A glutamine, whose side chain can both donate and accept hydrogen bonds, sits on one helix of the bacterial plasmid stabilization protein that served as the target here. The binder was a 119-residue nanobody, numbered sequentially along its chain rather than by an antibody scheme.

Target: MGKFDIVVRPAARQDLKAIYNWISERASPAIAITYVRRIQSSYDALSDFPERGTRRDHLMTGLRTFGIDRRVTIAFRIDGSSVVILRILYGGRDLEGAIAEEKD

Starting nanobody: QVQLVESGGGLVQAGGTLKLSCAASGSISGILRMAWYRQAPGKQRELVASITSSGSTRYADSVKGRFTISKDNAENTLYLRMNSLKPEDTAVYYCKALDIILFGVEYYWGQGTQVTVSS

Backbone model:
């Protein structure tokens, strides 16, 4: 029972940067960095407990999501011994549209 | 790990123009935020200007309207064009990059380039 590796896809990394930019402009860079780290801590937990969240197999085989503070949705899947973070969506952004843009 | 090397500093007369460059050892297109800081003798290092990956810029009040920050993703280089230079702009200018890594954020600093503005 080993830990899963966390892999953050390019689209998810860009999502995280967009969240930083949005919060930094509305509040401050310091607050934005703190929130980014909170998001990162949340998906880091998947290395130990990867089978959490809500299944979304109708959008993509193996897709799972979970929320942070009712503001952020983490979309991920388990691929072998890795947890692949596909998207990090803020607010009411379209999950179905975002997943459709993500290709393996 | 990104290495940053500044260049373009020198001695210039008041009212003059200088263009600083900061060459990065890797791609800057995805770097979250890049910035220029400066430090005059006996003073704290201060923000001069910054630019985000989305192109949003910010300037210190003391340089607004005179300095322009920009970047060239193809050349992996950050620039600072300094117009209407004053003796008060004399300092060592540092390039800084901020990026998101897998578990946290990282900051990278250059070693600095000297700008001296003579009256």
């Amino acid at each position: 029972m080993g830990k899963f590796d966390i892999v953050v896809r390019p689209a998810a990394r860009q999502d995280l940067k967009a969240i930083y930019n949005w919060i930094s402009e509305r509040a401050s860079p310091a607050i934005a960095i703190t929130y980014v780290r909170r998001i990162q801590s949340s998906y880091d937990a998947l290395s130990d407990f990867p089978e959490r969240g809500t299944r979304r197999d109708h959008l993509m085989t193996g897709l799972r999501t979970f929320g942070i503070d009712r503001r952020v949705t983490i979309a991920f899947r388990i691929d072998g011994s890795s947890v692949v973070i596909l998207r990090i969506l803020y607010g009411g952004r379209d999950l179905e549209g975002a997943i459709a843009e993500e290709k393996d | 790990q990104v290495q940053l090397v500044e260049s373009g500093g020198g001695l210039v007369q008041a009212g003059g123009t200088l263009k600083l460059s900061c060459a990065a050892s890797g791609s800057i297109s995805g770097i979250l935020r890049m910035a220029w800081y400066r430090q005059a003798p006996g003073k704290q290092r201060e923000l001069v200007a910054s630019i985000t990956s989305s192109g949003s810029t910010r300037y210190a009040d003391s340089v607004k309207g005179r300095f322009t920050i920009s970047k060239d993703n193809a050349e992996n280089t950050l620039y600072l064009r300094m117009n209407s230079l004053k003796p008060e702009d004399t300092a060592v200018y540092y390039c800084k990059a901020l990026d998101i890594i897998l578990f946290g954020v990282e900051y990278y600093w250059g070693q600095g380039t000297q700008v001296t503005v003579s009256s």

All structures here were models, so every effect on binding is a prediction, not a measurement. Each mutant was compared with the parent sequence, meaning the best design up to that point. The starting nanobody had no reliable pose on the target.

I31→D put a negative charge in place of a hydrophobic CDR1 residue, which had no assignable contacts. Predicted binding was diminished by it. The mutant could not be placed reliably either, so there were no contacts to explain the drop, and I31 stayed.

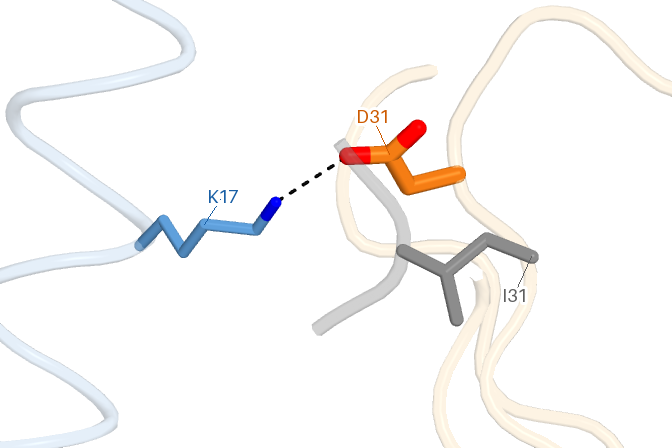
I31→D near target K17, with the old side chain in gray, the new one in orange and target residues in blue. Each close-up shows one of several predicted models, with close polar atoms joined by dashes; a bond that most other predictions lack is treated as absent in the text.

R58→E reversed a charge in CDR2, again with no known contacts to go on. The computed verdict was inconsequential. The binding mode remained undefined, so this said little about what the position needed, and the parent kept its arginine.

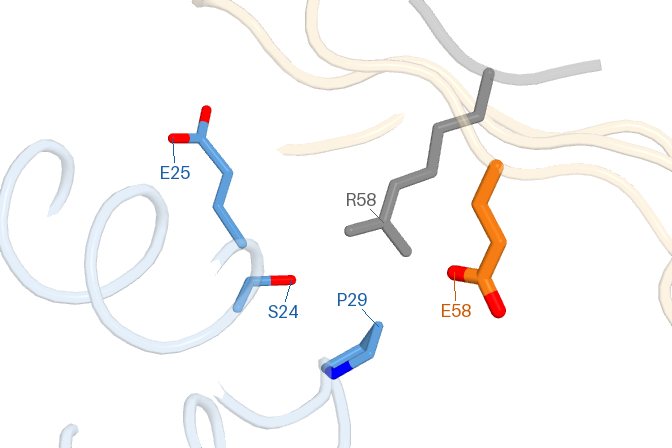
R58→E beside target S24, E25 and P29.

D99→Y and F103→I came together in CDR3 of the still unplaced nanobody, trading an acid for an aromatic and an aromatic for a branched aliphatic. Predicted affinity increased greatly, and a credible pose appeared. Binder I103 rested against target Y43 and D44, while Y99 only grazed target R13. Isoleucine may have fitted that surface better, or losing the acid may have helped the loop settle, but the credit could not be divided. This double mutant became the parent sequence.

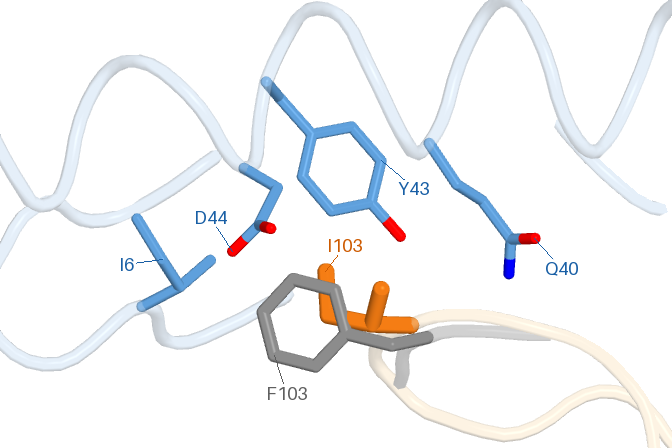
F103→I among target I6, Q40, Y43 and D44.

I101→E was paired with I103→F in CDR3. Binder I101 had been hydrogen-bonding through its backbone to target Q40, and I103 lay on target Y43 and D44. The pair disfavored binding in the model. E101 kept the backbone bond, F103 added target I6 to its packing partners, and binder V105 gained packing and a backbone hydrogen bond with target R37. The extra contacts did not account for the decline, which could have come from either mutation. Neither was kept.

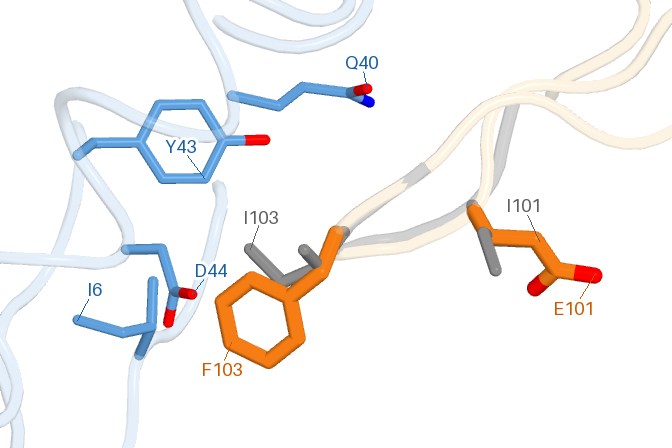
I101→E and I103→F with target I6, Q40, Y43 and D44.

G104→S added a small side chain to a CDR3 glycine whose backbone hydrogen-bonded to target Q40. Against the parent, this mutant lost heavily on predicted affinity, and its pose became unreliable. Glycine allows close approaches and backbone angles that other residues resist, and the loop probably needed one or the other here.

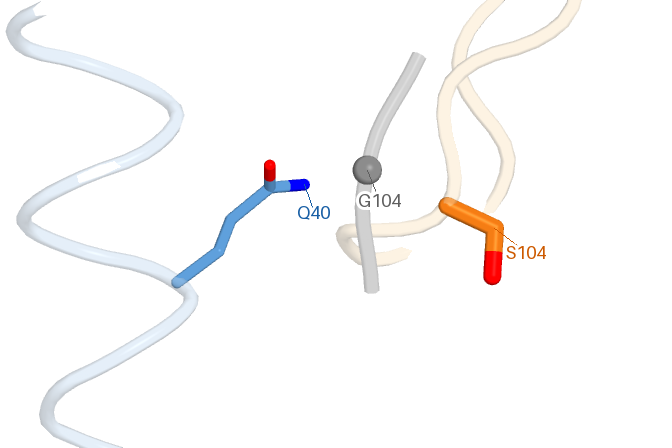
G104→S laid onto the parent's pose, next to target Q40.

T52→V swapped a hydroxyl for a methyl in CDR2, where the threonine lightly brushed target Y20, N21, S24 and E25. Modelled binding was weakened. V52 packed against target N21, and binder S56 picked up a hydrogen bond to target E25, so the contacts offered no clear cause. A small polar residue plausibly suited this largely polar patch better, and T52 remained.

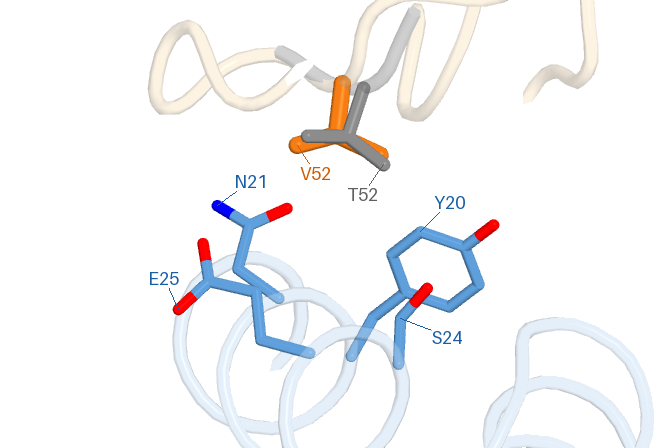
T52→V facing target Y20, N21, S24 and E25.

I100→L moved a branch point on the CDR3 side chain that packed against target L16. The predicted effect was beneficial. Leucine had the same packing partner, so any explanation had to be subtle: branching farther from the backbone may have let it nestle more comfortably against that helix. L100 was carried into the parent sequence.

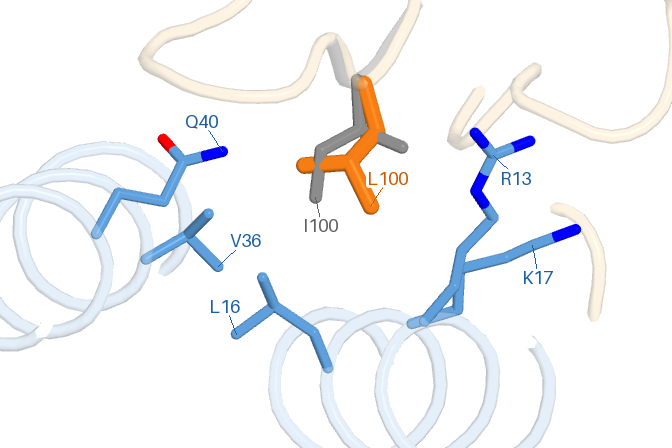
I100→L with target R13, L16, K17, V36 and Q40.

I31→V in CDR1 was combined with S54→D in CDR2. Binder I31 had only skimmed target K17, whereas S54 lay against target N21 and hydrogen-bonded to target E25. Computed affinity decreased sharply, and no dependable pose survived. An aspartate beside E25 would be expected to replace a hydrogen bond with charge repulsion, although the valine could also have contributed. Both were dropped.

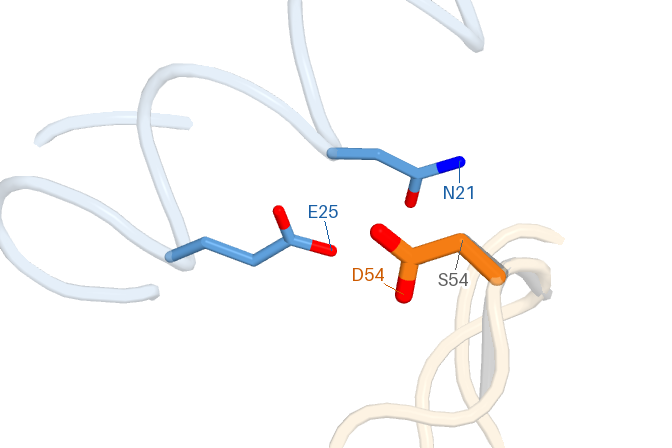
S54→D laid onto the parent's pose, near target N21 and E25.

G30→D introduced an acid at a CDR1 position in slight contact with target R13. Its influence on predicted binding was about neutral. D30 formed a salt bridge with R13, but binder S29 lost its hydrogen bond to the same arginine. One polar interaction seems to have been traded for another, and the parent kept G30.

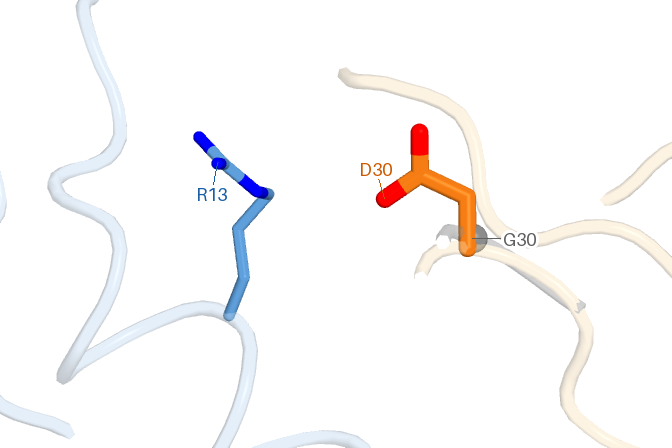
G30→D beside target R13.

S29→W placed a large aromatic in CDR1, where the serine hydrogen-bonded to target R13 and also made a backbone hydrogen bond with target K17. The mutant fell far behind the parent on predicted affinity and could no longer be positioned with confidence. Tryptophan removed the hydroxyl and probably crowded a spot where the loop ran close to the helix.

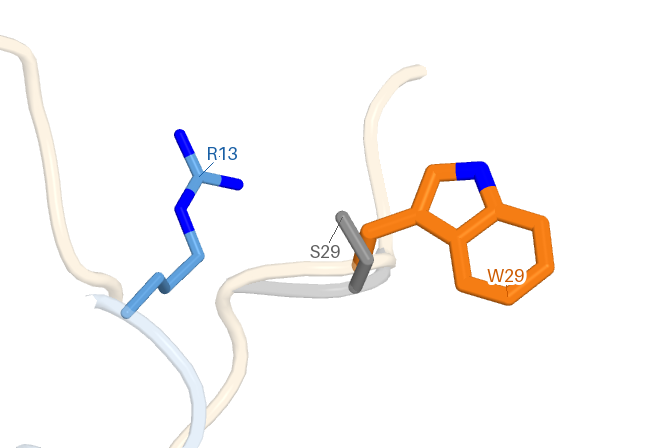
S29→W laid onto the parent's pose, next to target R13.

L102→S and V105→D made CDR3 more polar. Binder L102 had packed against I6 and V8 on a target strand, with backbone hydrogen bonds to target Q40 and Y43, while V105 had only fringe contact with target I33 and R37. Binding was predicted to be greatly diminished, and the pose was no longer trustworthy. Losing the hydrophobic cover over I6 and V8 was a likely cause, but the aspartate's share was unknown. Neither went forward.

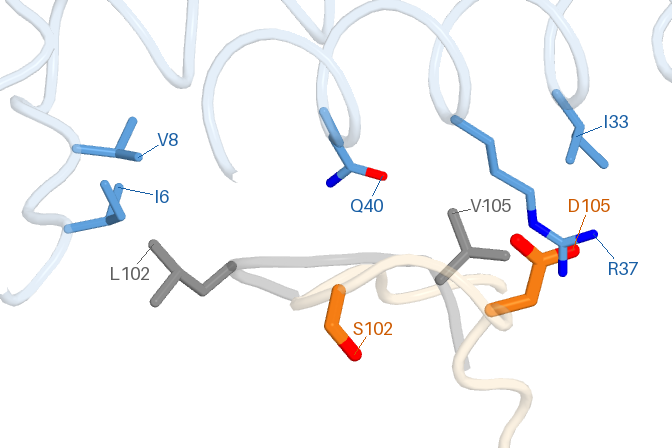
L102→S and V105→D laid onto the parent's pose, with target I6, V8, I33, R37 and Q40.

I101→S shrank the CDR3 residue whose contact with target Q40 ran through its backbone. The computed verdict was strongly detrimental, with no reliable pose. Direct contacts did not explain this, since serine has the same backbone groups. The isoleucine may have supported the loop's shape. Polarity alone seemed an incomplete answer, because the earlier mutant carrying the longer glutamate here had at least held its pose.

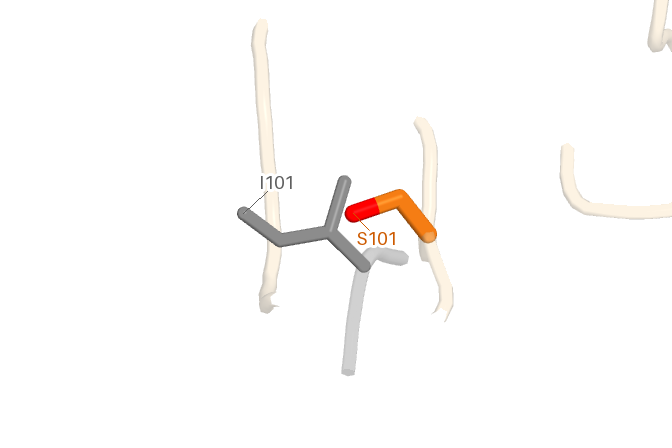
I101→S laid onto the parent's pose, with no target residue close enough to be drawn.

L32→I changed the branching of a CDR1 residue that leaned on target K17 and Y20. Predicted affinity decreased. Isoleucine retained those partners, but binder S29 lost its hydrogen bond to target R13, and binder L102 lost its backbone bond to target Q40. The different shape may have nudged the nanobody enough to disturb both CDR1 and CDR3, so L32 stayed.

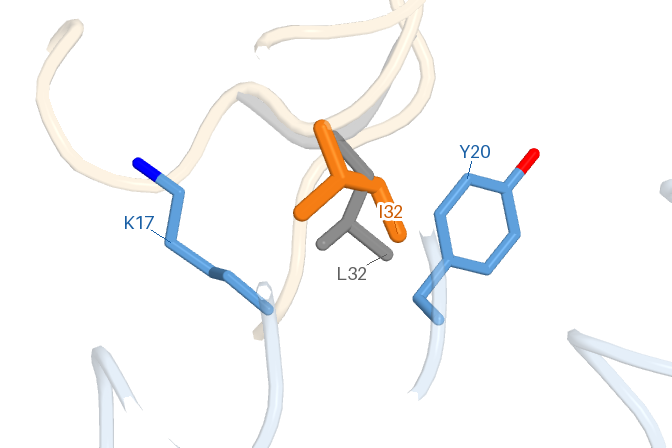
L32→I against target K17 and Y20.

G104→D put an acid at the CDR3 glycine that bonded through its backbone to target Q40. This strongly disfavored binding in the model and left the pose uncertain. Target R37 was nearby as a possible charge partner, yet aspartate did as poorly as serine had. That pointed to a position with little tolerance for a side chain.

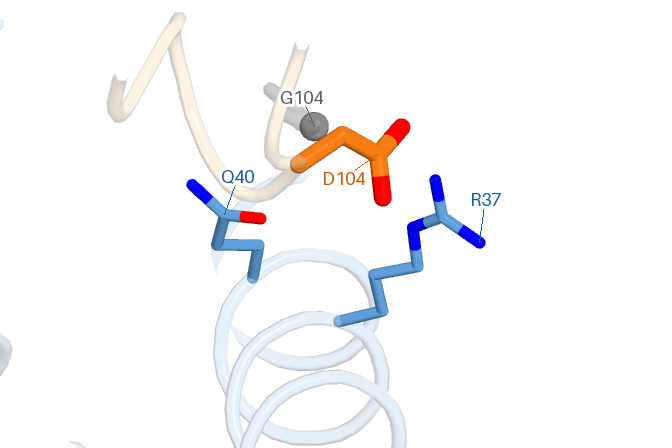
G104→D laid onto the parent's pose, near target R37 and Q40.

L102→V shortened the CDR3 side chain that covered target I6 and V8, at a residue with backbone bonds to target Q40 and Y43. Against the parent, it won on predicted affinity. Valine preserved all those contacts. It remained hydrophobic, unlike the serine tried earlier, and its compact shape may have fitted better or steadied the backbone for hydrogen bonding. V102 joined the parent sequence.

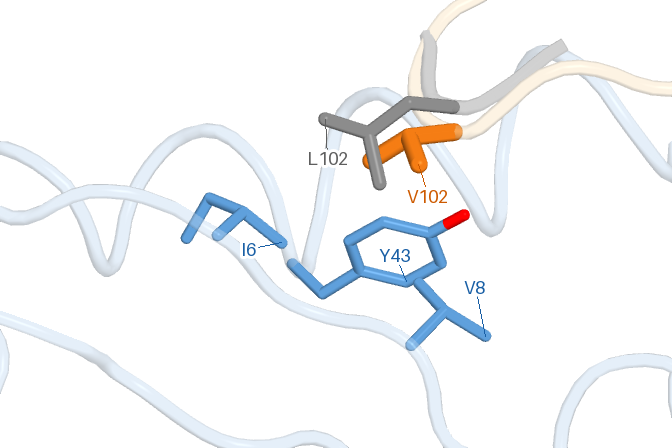
L102→V with target I6, V8 and Y43.

T52→Y brought an aromatic ring to the CDR2 position that sat loosely over target Y20, N21, S24 and E25. Modelled binding was much diminished. Y52 packed against target S24, E25 and P29, while binder R58 lost its hydrogen bond to the S24 backbone and its packing on P29. The ring apparently displaced the arginine. Taken with the valine result, this suggested that the position preferred a residue both small and polar.

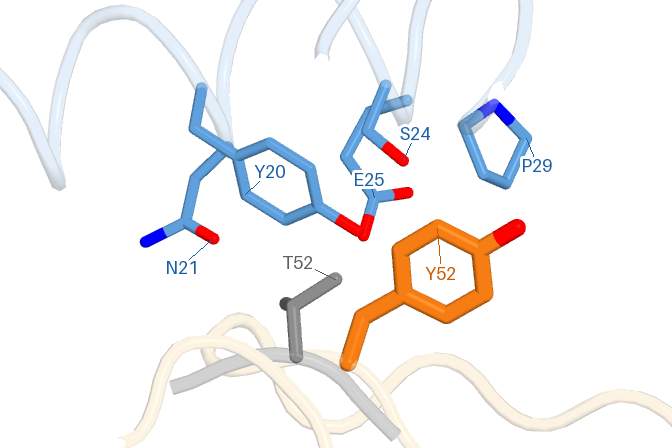
T52→Y among target Y20, N21, S24, E25 and P29.

L32→F enlarged the CDR1 side chain resting on target K17 and Y20. The prediction was severely detrimental, and no convincing pose remained. A phenyl ring next to a tyrosine can be attractive, but it probably lacked room here. Since isoleucine had also fallen short, leucine's particular shape seemed to matter beyond its hydrophobicity.

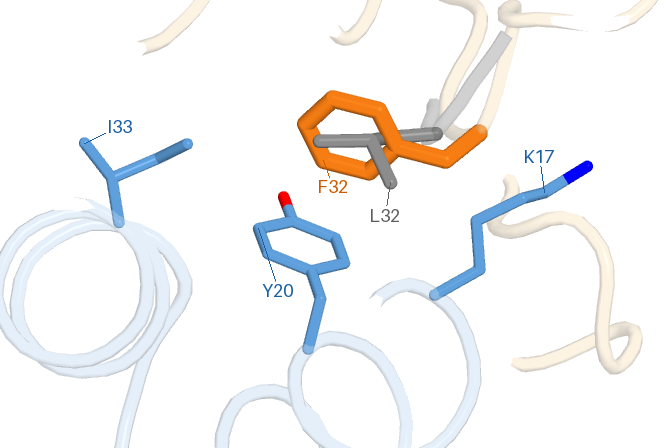
L32→F laid onto the parent's pose, with target K17, Y20 and I33.

L98→P was combined with I103→F in CDR3. Binder L98 had packed against target Y20 and I33, and I103 against target Y43 and D44. Computed affinity decreased steeply. P98 no longer reached Y20 and hardly met I33, while F103 again extended to target I6. Hydrogen bonds were lost from binder S29 to target R13, along with backbone bonds from binder I31 to target K17 and from binder V102 to target Q40. Proline could have both removed packing and distorted the loop, but the phenylalanine's part was not isolated, and neither was kept.

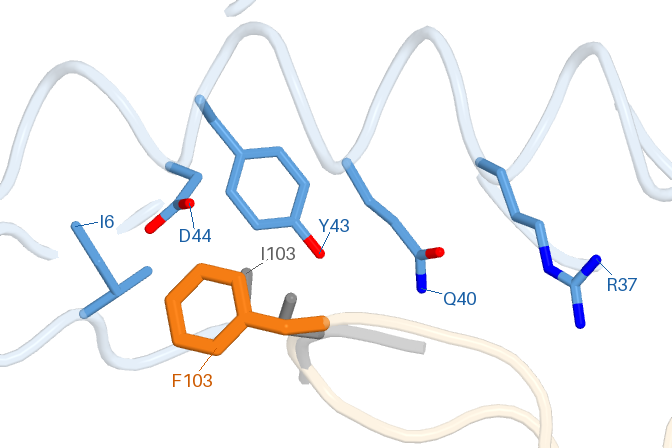
I103→F with target I6, R37, Q40, Y43 and D44.

The best design overall carried D99→Y, I100→L, L102→V and F103→I, all in CDR3. It had a confidently modelled interface and was predicted to bind far better than the start.

Final nanobody: QVQLVESGGGLVQAGGTLKLSCAASGSISGILRMAWYRQAPGKQRELVASITSSGSTRYADSVKGRFTISKDNAENTLYLRMNSLKPEDTAVYYCKALYLIVIGVEYYWGQGTQVTVSS

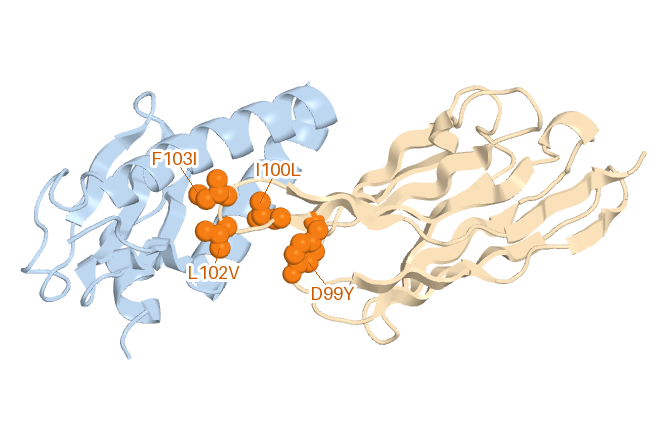
The final complex, with the target in pale blue, the binder in pale orange and the side chains that differ from the start as orange spheres.

The predictions favored a hydrophobic CDR3 whose backbone met target Q40, the helical glutamine, at binder positions 101, 102 and 104. They preferred isoleucine at 101 and glycine at 104. Around that core, aliphatic side chains carried the packing: binder L98 on target Y20 and I33, L100 on target L16, V102 on target I6 and V8, and I103 on target Y43 and D44. Y99 arrived together with I103, so its own value remained unknown.

Along the target helix running from R13 to E25, the models favored leucine at binder 32 against target K17 and Y20, and small polar residues nearby: binder S29 for target R13, T52 over the polar patch, and S54 for target E25. Binder S53 also hydrogen-bonded to target N21, while binder R33 and R58 bonded to target S24 and packed on target P29.

The predictions argued against aromatic bulk at binder 29, 32 and 52, serine at 101, and side chains at 104. From paired mutations, they also cast doubt on an acid at 54, proline at 98, serine at 102 and phenylalanine at 103. Extra contacts alone did not ensure better predicted binding, whereas modest changes of aliphatic shape at 100 and 102 improved it with the same target partners.